The starting design was an antibody Fv for which no reliable binding position could be modelled on its target, an ACT domain-containing protein from Pseudomonadota.

Target sequence: MSGETDLRRLLSGMRPELRPGTYVFVLVADGRVPAGLAPVLTFREAEGLTLILTEDEAARAGLPGAFPCRWITLAVHSSLAAVGFLAAVTQRLAEAGIAVNAVSAVHHDHLFVPVARAEEAMRLLRDLAGGTAC

Starting design: VH: QVQLVQSGAEVKKPGASVKVSCKAFGYTFTDYYIHWVRQAPGQGLEWVGWIKPYDGFTNYAQKFQGRVTMTRDTSISTAYMELSRLRSDDTAVYYCARSLSVFEGPDIWGQGTMVTVSS VL: DIQMTQSPSSVSASVGDRVTIACRASESVFNNLNWYQQRPGKAPQLLIYAASTLQSGVPSRFSGSGSGTDFTLTINSLQPEDFATYYCQQSQYQRSTFGGGTKLEIK

Here is the predicted structure of the unmutated complex.
Amino acid sequence: MSGETDLRRLLSGMRPELRPGTYVFVLVADGRVPAGLAPVLTFREAEGLTLILTEDEAARAGLPGAFPCRWITLAVHSSLAAVGFLAAVTQRLAEAGIAVNAVSAVHHDHLFVPVARAEEAMRLLRDLAGGTAC
Amino acid sequence: QVQLVQSGAEVKKPGASVKVSCKAFGYTFTDYYIHWVRQAPGQGLEWVGWIKPYDGFTNYAQKFQGRVTMTRDTSISTAYMELSRLRSDDTAVYYCARSLSVFEGPDIWGQGTMVTVSS
Amino acid sequence: DIQMTQSPSSVSASVGDRVTIACRASESVFNNLNWYQQRPGKAPQLLIYAASTLQSGVPSRFSGSGSGTDFTLTINSLQPEDFATYYCQQSQYQRSTFGGGTKLEIK
């Protein structure tokens, strides 16, 4: 089933879900996922492989971690072809001064926000979903 | 109010052990890591280790491996650090401090516990 | 184990001066570098985390910069309450380390 493309339906129907746990970004210069890890994200860059790992995985493996964060899933099924949804979401968080790293996956958009700002981010996203019609 | 309150000063002989407590107030104890940091008289800060109160997982500085044990009791929101086989150079103020992530610096510190090891 | 080298070990300065304190890591810590202030007889207090982000309640005269291995704490327009010892700390690895400290004294 293809995802939703209508901005109004995406915003009103997005259900931000705060995932359990704390995550970090890790760069692996040799481009390989270390054995025994289960990254939420792998992304190949010129500098190496970027991973998103749980904080516990990174700490136990002795890996350095950047941007300690929480994972928010936007539960609405969004199309990869949708226009404006992620822009509207990230704009609202930017207005509050909240850093966000976004990942668009096949079924959902996902946000990674600083640990200390995650509850505020959730409140803002719920307000956006409940109070905004475009 | 958010605070960490530590047990009182201790005087110990070389070879003994000491157990310092750190009681958390005003926040959900299991949401934060507890670090232990010491400071010898006139010296800088030295990280001893941390404990994750949620599951009891620990990480110790290599210097203290085999001599330090960090535990917690979540029913009373209290963390403990036990240092064994004490030496005179273990004389220091021992601080507990919390952080929301192990990759962030501690934001709230206890008042410190002076441990004096004298022969 | 990451070594944190802090310089200078002490600074004499006057109220109103600008002071800069350096911290160098033996290997990259990205931006996981924190700064603390410790007044005599008191526990350390967090000033700056993530290299450049001010902790809530910290005056804007404090700023942090740098990434990787070289970091700087700057205090613009020193106030009487700023005379203390300052420590950097890396929080990137599970085994955290502190710099040796910089004592800031009134001239």

All structures and changes in binding described here came from computation, not measurement. Antibody residues are marked HC (heavy chain) or LC (light chain) and numbered sequentially along each chain. Each round was compared with the baseline, the best design up to that point.

## Round 1: HC 101

HC Ser101Trp, in CDR-H3, was expected to hurt binding. The swap replaced a small hydroxyl side chain with a bulky indole. Neither design had a dependable placement on the target, so contacts could not explain the decline.

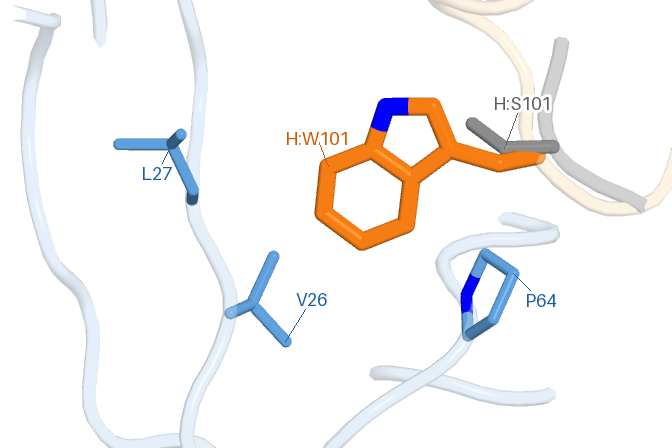
HC Ser101Trp with the old binder overlaid on the new pose, showing the old side chain in gray, the new in orange, and target Val26, Leu27 and Pro64 in blue. Dashes in these pictures mark polar contacts in a single prediction; the text goes by what most predictions agree on, which may be fewer bonds.

## Round 2: HC 101 and 103, LC 93

With HC Ser101Asp/Phe103Arg and LC Tyr93Trp, predicted affinity was lower. These swaps put opposite charges into CDR-H3, removed its phenyl ring and enlarged an aromatic residue in CDR-L3. The binding position remained uncertain, and no single swap could be blamed.

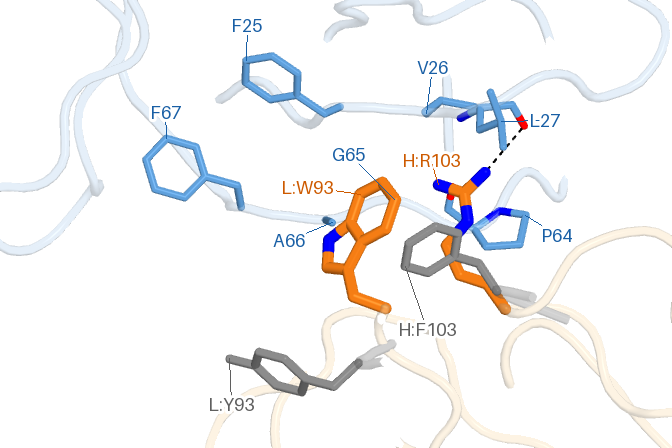
HC Phe103Arg and LC Tyr93Trp near target Phe25 to Leu27 and Pro64 to Phe67, with the old binder overlaid on the new pose.

## Round 3: HC 57 and 103

The HC Phe57Tyr/Phe103Asn variant was expected to be a weaker binder. It added a hydroxyl in CDR-H2 and traded a hydrophobic ring for a small amide in CDR-H3. Again, there was no trustworthy interface to interpret.

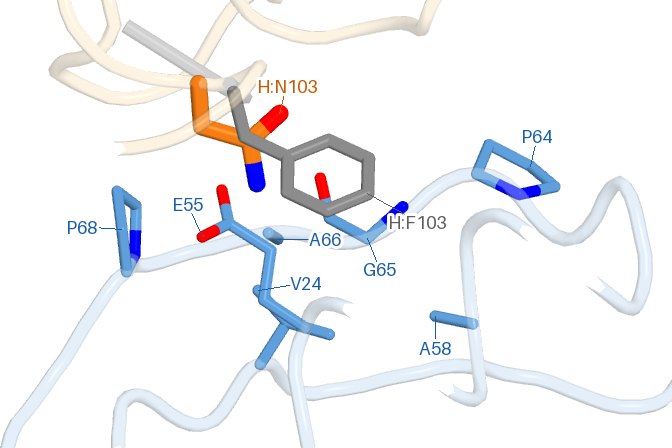
HC Phe103Asn among target Val24, Glu55, Ala58 and Pro64.

## Round 4: HC 102 and 103

HC Val102Phe/Phe103Trp lowered predicted affinity. Enlarging these neighbouring hydrophobic residues in CDR-H3 did not settle the antibody onto a site, and the starting design remained the baseline.

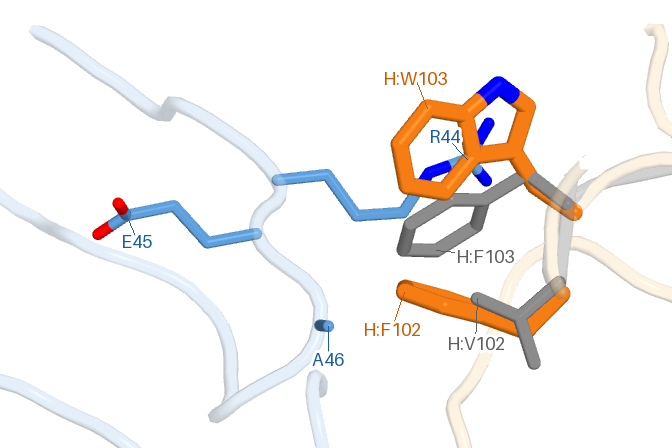
HC Val102Phe/Phe103Trp near target Arg44, Glu45 and Ala46, with the old binder overlaid on the new pose.

## Round 5: LC 94

LC Gln94Val, in CDR-L3, was expected to help greatly. The antibody now took up a well-defined position, with the valine resting against target Ala59, in a helix, and Gly62, in the following loop. Glutamine is long, flexible and polar, and a compact hydrophobic side chain probably suited these small residues better. This variant became the baseline.

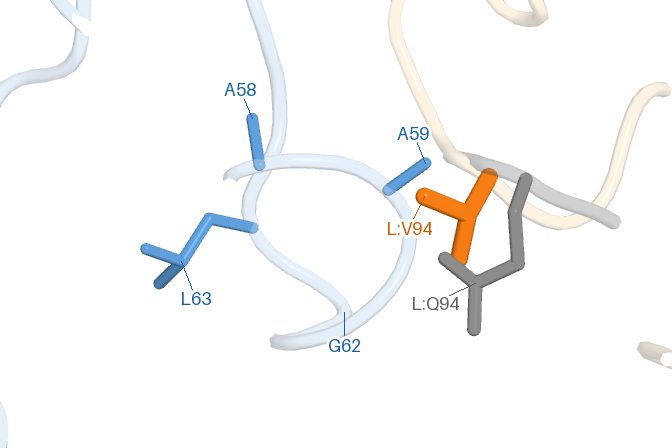
LC Gln94Val beside target Ala58, Ala59, Gly62 and Leu63.

## Round 6: HC 50 and 103, LC 94

For HC Trp50Leu/Phe103Lys with LC Val94Met, predicted affinity was far lower. In the baseline, all three original residues touched target Ala59, and HC Phe103 also lay against target Val24, Glu55, Ala58, Pro64 and Gly65. The variant could no longer be placed reliably. Disturbing this largely nonpolar cluster was a likely cause, although the swaps could not be judged separately.

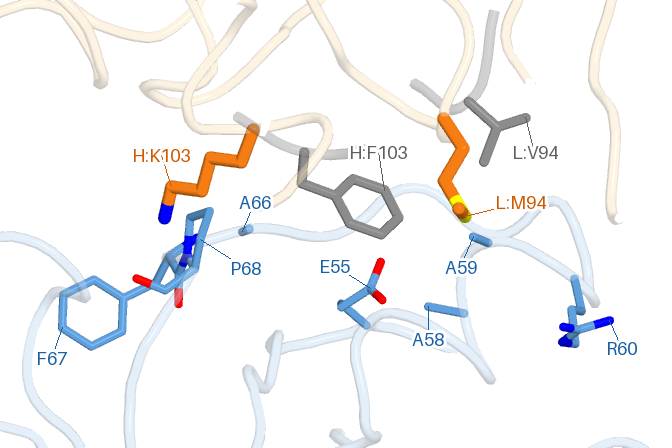
HC Phe103Lys and LC Val94Met overlaid on the baseline pose, near target Glu55, Ala58, Ala59 and Phe67.

## Round 7: LC 94

LC Val94Thr was expected to give a weaker binder. Threonine kept the contact with target Ala59 but lost the one with Gly62. Because it has nearly the shape of valine, with a hydroxyl replacing a methyl, the comparison suggested that this spot preferred a fully nonpolar side chain. Valine stayed.

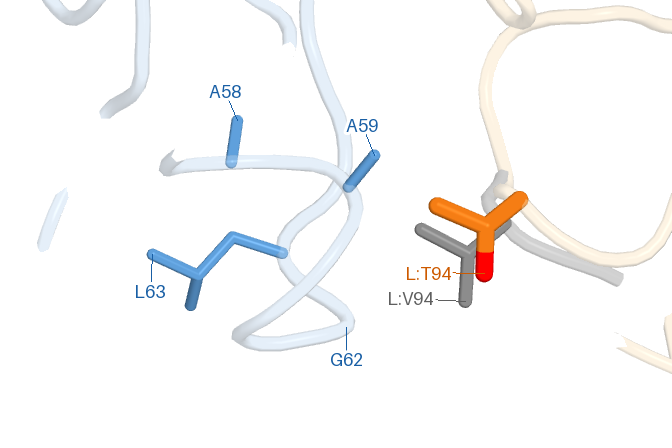
LC Val94Thr next to target Ala58, Ala59, Gly62 and Leu63.

## Round 8: HC 33 and 103

HC Tyr33Ser/Phe103Lys was expected to hurt badly. HC Tyr33, in CDR-H1, had leaned on target Glu55 and hydrogen-bonded to it, while HC Phe103 had spanned the target's helix and loop. After the swaps, the binding position was uncertain. Serine was probably too short to stand in for tyrosine, and lysine brought charge to a mostly nonpolar patch. Either could have caused the loss.

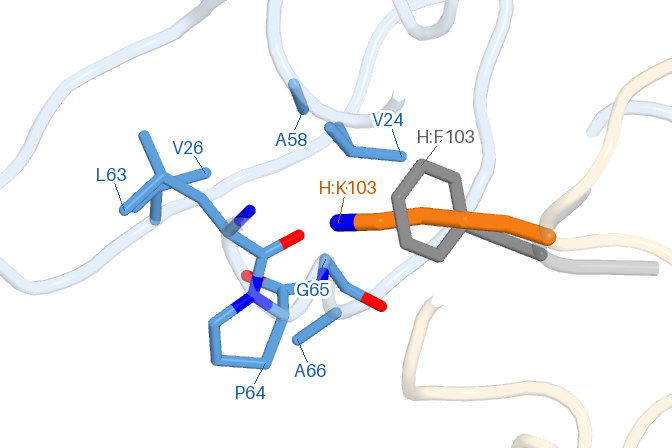
HC Phe103Lys overlaid on the baseline pose, among target Val24, Ala58, Leu63 and Pro64.

## Round 9: HC 103

HC Phe103Trp alone made predicted affinity much lower. Tryptophan kept most of the phenylalanine's contacts and hydrogen-bonded to the backbone of target Leu63, but lost target Pro64. Elsewhere, HC Leu100 reached target Val115, while HC Trp50, HC Ser101 and LC Phe30 lost their packing against target Ala59, Glu55 and Phe67, respectively. The larger ring apparently shifted the surrounding interface, at a cost the new hydrogen bond did not repay.

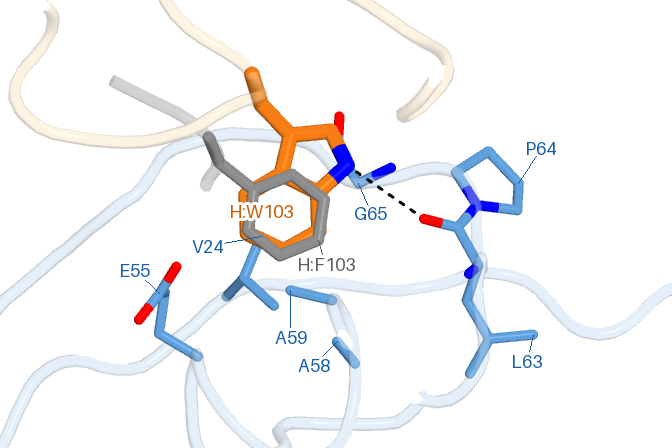
HC Phe103Trp among target Val24, Glu55, Ala59, Leu63 and Pro64.

## Round 10: HC 52

The HC Lys52Arg variant was expected to be a far weaker binder. This CDR-H2 lysine had formed a salt bridge with target Glu55, and with arginine no convincing pose emerged. Since the positive charge was preserved, the longer reach or broader tip of arginine may have been the problem. The round 5 design remained the baseline.

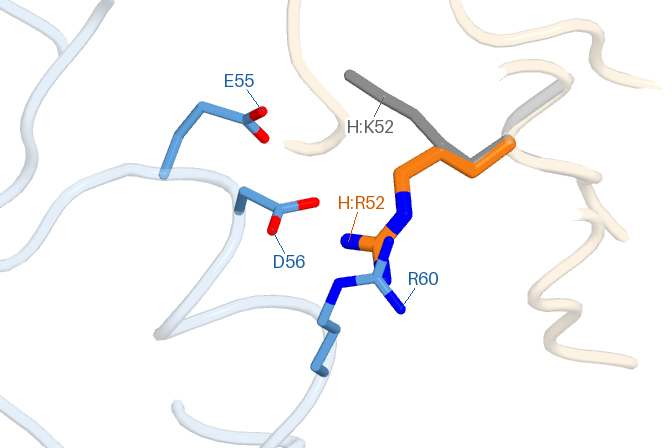
HC Lys52Arg overlaid on the baseline pose, near target Glu55, Asp56 and Arg60.

## Round 11: HC 102, LC 92 and 93

With HC Val102Ala and LC Gln92Tyr/Tyr93Gly, predicted affinity was higher. HC Val102 had only grazed target Glu55 and Ala59, whereas the alanine hydrogen-bonded to Glu55 through its own backbone. LC Tyr92 kept the glutamine's contact with target Pro64 and its backbone-to-backbone hydrogen bond with Gly65, and extended the packing over Gly65 and Ala66. LC Gly93 gave up most of the former tyrosine's contact with target Pro64, while LC Asn32 gained a hydrogen bond to the backbone of target Phe67.

A broad ring along the target loop, with less bulk nearby, plausibly allowed a closer fit, but the credit belonged to the set. All three swaps were carried forward.

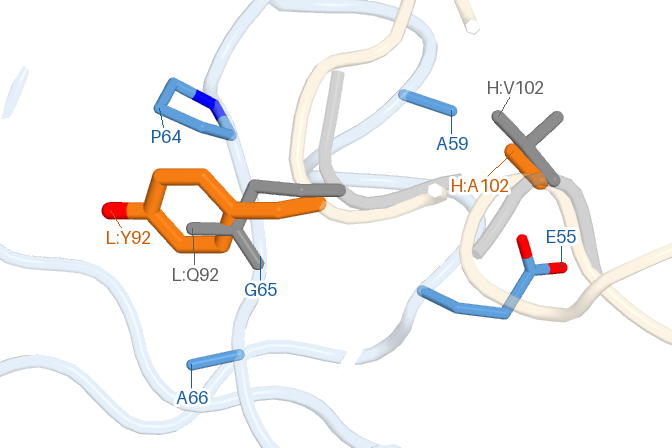
LC Gln92Tyr and HC Val102Ala with target Glu55, Ala59 and Pro64 to Ala66.

## Round 12: LC 92 and 94

LC Tyr92Thr/Val94Tyr was expected to hurt severely. LC Thr92 retained the backbone hydrogen bond with target Gly65 but lost the packing along Pro64 to Ala66, and LC Tyr94 touched target Gly62 but not Ala59. HC Phe103 exchanged target Pro64 for Pro68, and LC Asn32 lost its bond to target Phe67. New hydrogen bonds from HC Tyr33 to target Asp56 and from HC Ser101 to target Glu55 did not compensate, suggesting that close CDR-L3 packing mattered more.

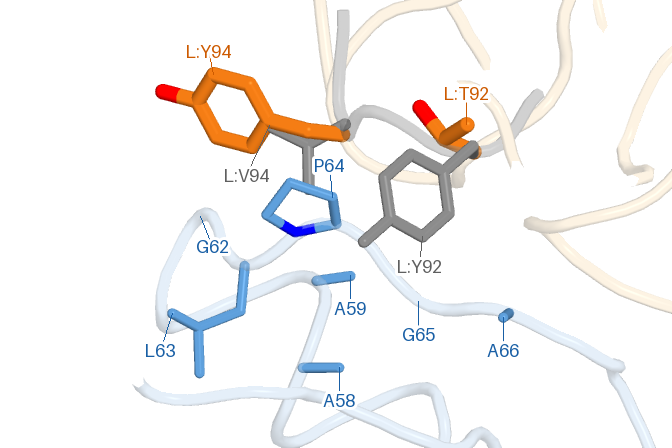
LC Tyr92Thr/Val94Tyr along target Ala59, Gly62 and Pro64 to Ala66.

## Round 13: HC 104, LC 32

HC Glu104Phe with LC Asn32Phe was expected to yield a much weaker binder. The glutamate had rested against target Pro68, and the CDR-L1 asparagine had hydrogen-bonded to the backbone of target Gly65 and Phe67. The variant lacked a dependable pose. A phenyl ring cannot make those bonds, and either new ring might have crowded the target loop.

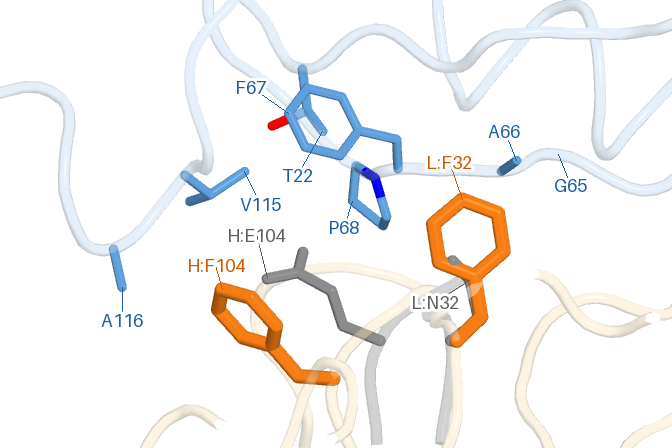
LC Asn32Phe and HC Glu104Phe overlaid on the baseline pose, near target Gly65 to Pro68 and Val115.

## Round 14: LC 32, 91 and 94

LC Asn32Glu/Ser91Asn/Val94His lowered predicted affinity. LC Glu32 touched target Ala66 and kept the hydrogen bond to the Phe67 backbone, but lost the one to Gly65. LC 91 only brushed target Gly65 before and after, and LC His94 held target Gly62 while losing Ala59. LC Tyr49 also parted from target Ala116, and HC Ser101 went from packing against target Glu55 to hydrogen-bonding with it. The light-chain losses probably outweighed the gains, and the round 11 baseline stood.

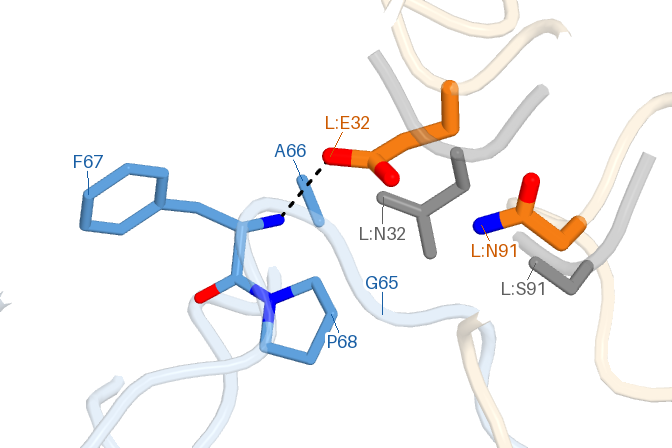
LC Asn32Glu/Ser91Asn beside target Gly65, Ala66, Phe67 and Pro68.

## Round 15: HC 104, LC 31

Together, HC Glu104Ala and LC Asn31Glu were expected to help. Both positions actually lost contact: alanine only skimmed target Pro68, where glutamate had packed, and LC Glu31 had no steady partner, where asparagine had grazed target Phe67. The gains lay elsewhere. HC Phe103 reached target Pro68, HC Tyr33 hydrogen-bonded to target Asp56, and HC Ser101 replaced its packing against target Glu55 with a hydrogen bond. Trimming HC 104 may have let CDR-H3 settle closer, although neither swap was tested alone. Both were kept.

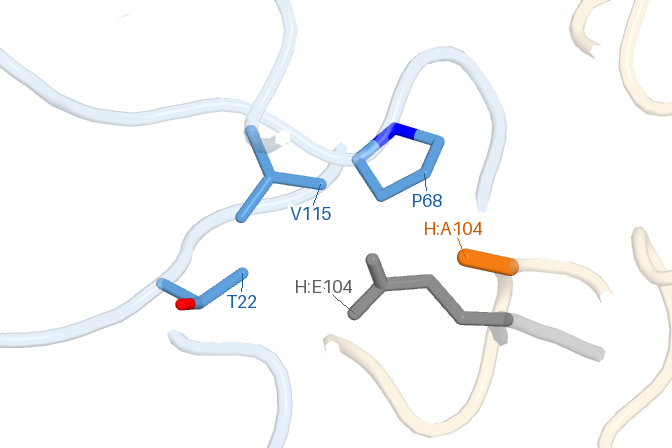
HC Glu104Ala near target Thr22, Pro68 and Val115.

## The resulting design and its site

The round 15 design was the best overall, with far higher predicted affinity than the start. It carried HC Val102Ala/Glu104Ala and LC Asn31Glu/Gln92Tyr/Tyr93Gly/Gln94Val.

Final design: VH: QVQLVQSGAEVKKPGASVKVSCKAFGYTFTDYYIHWVRQAPGQGLEWVGWIKPYDGFTNYAQKFQGRVTMTRDTSISTAYMELSRLRSDDTAVYYCARSLSAFAGPDIWGQGTMVTVSS VL: DIQMTQSPSSVSASVGDRVTIACRASESVFENLNWYQQRPGKAPQLLIYAASTLQSGVPSRFSGSGSGTDFTLTINSLQPEDFATYYCQQSYGVRSTFGGGTKLEIK

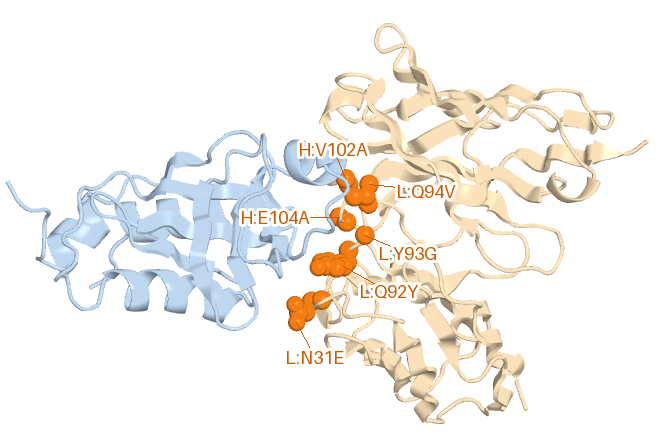
The final complex, with the target in pale blue, the binder in pale orange and side chains that differ from the start as orange spheres.

The predictions favored a closely fitted hydrophobic centre. Phenylalanine at HC 103 lay between target Val24, the helix and the loop, while compact valine at LC 94 covered target Ala59 and Gly62. The rings of HC Trp50 and HC Phe57 also met target Ala59.

Around that centre, the favored design gave the charged helix polar partners. HC Tyr33, HC Ser101 and the backbone of HC Ala102 hydrogen-bonded to target Glu55. HC Lys52 now formed its salt bridge with target Asp56, and HC Asp55 paired with target Arg60. The target loop was best served by an aromatic ring at LC 92 and a small amide at LC 32 to bond with its backbone. These two preferences, like those for small residues at HC 102, HC 104 and LC 93, rested on combined swaps.

The predictions argued against a larger ring at HC 103, arginine at HC 52 and polarity at LC 94, and less directly against charge at HC 103 or bulk at LC 94. At these positions, even conservative swaps lowered predicted affinity.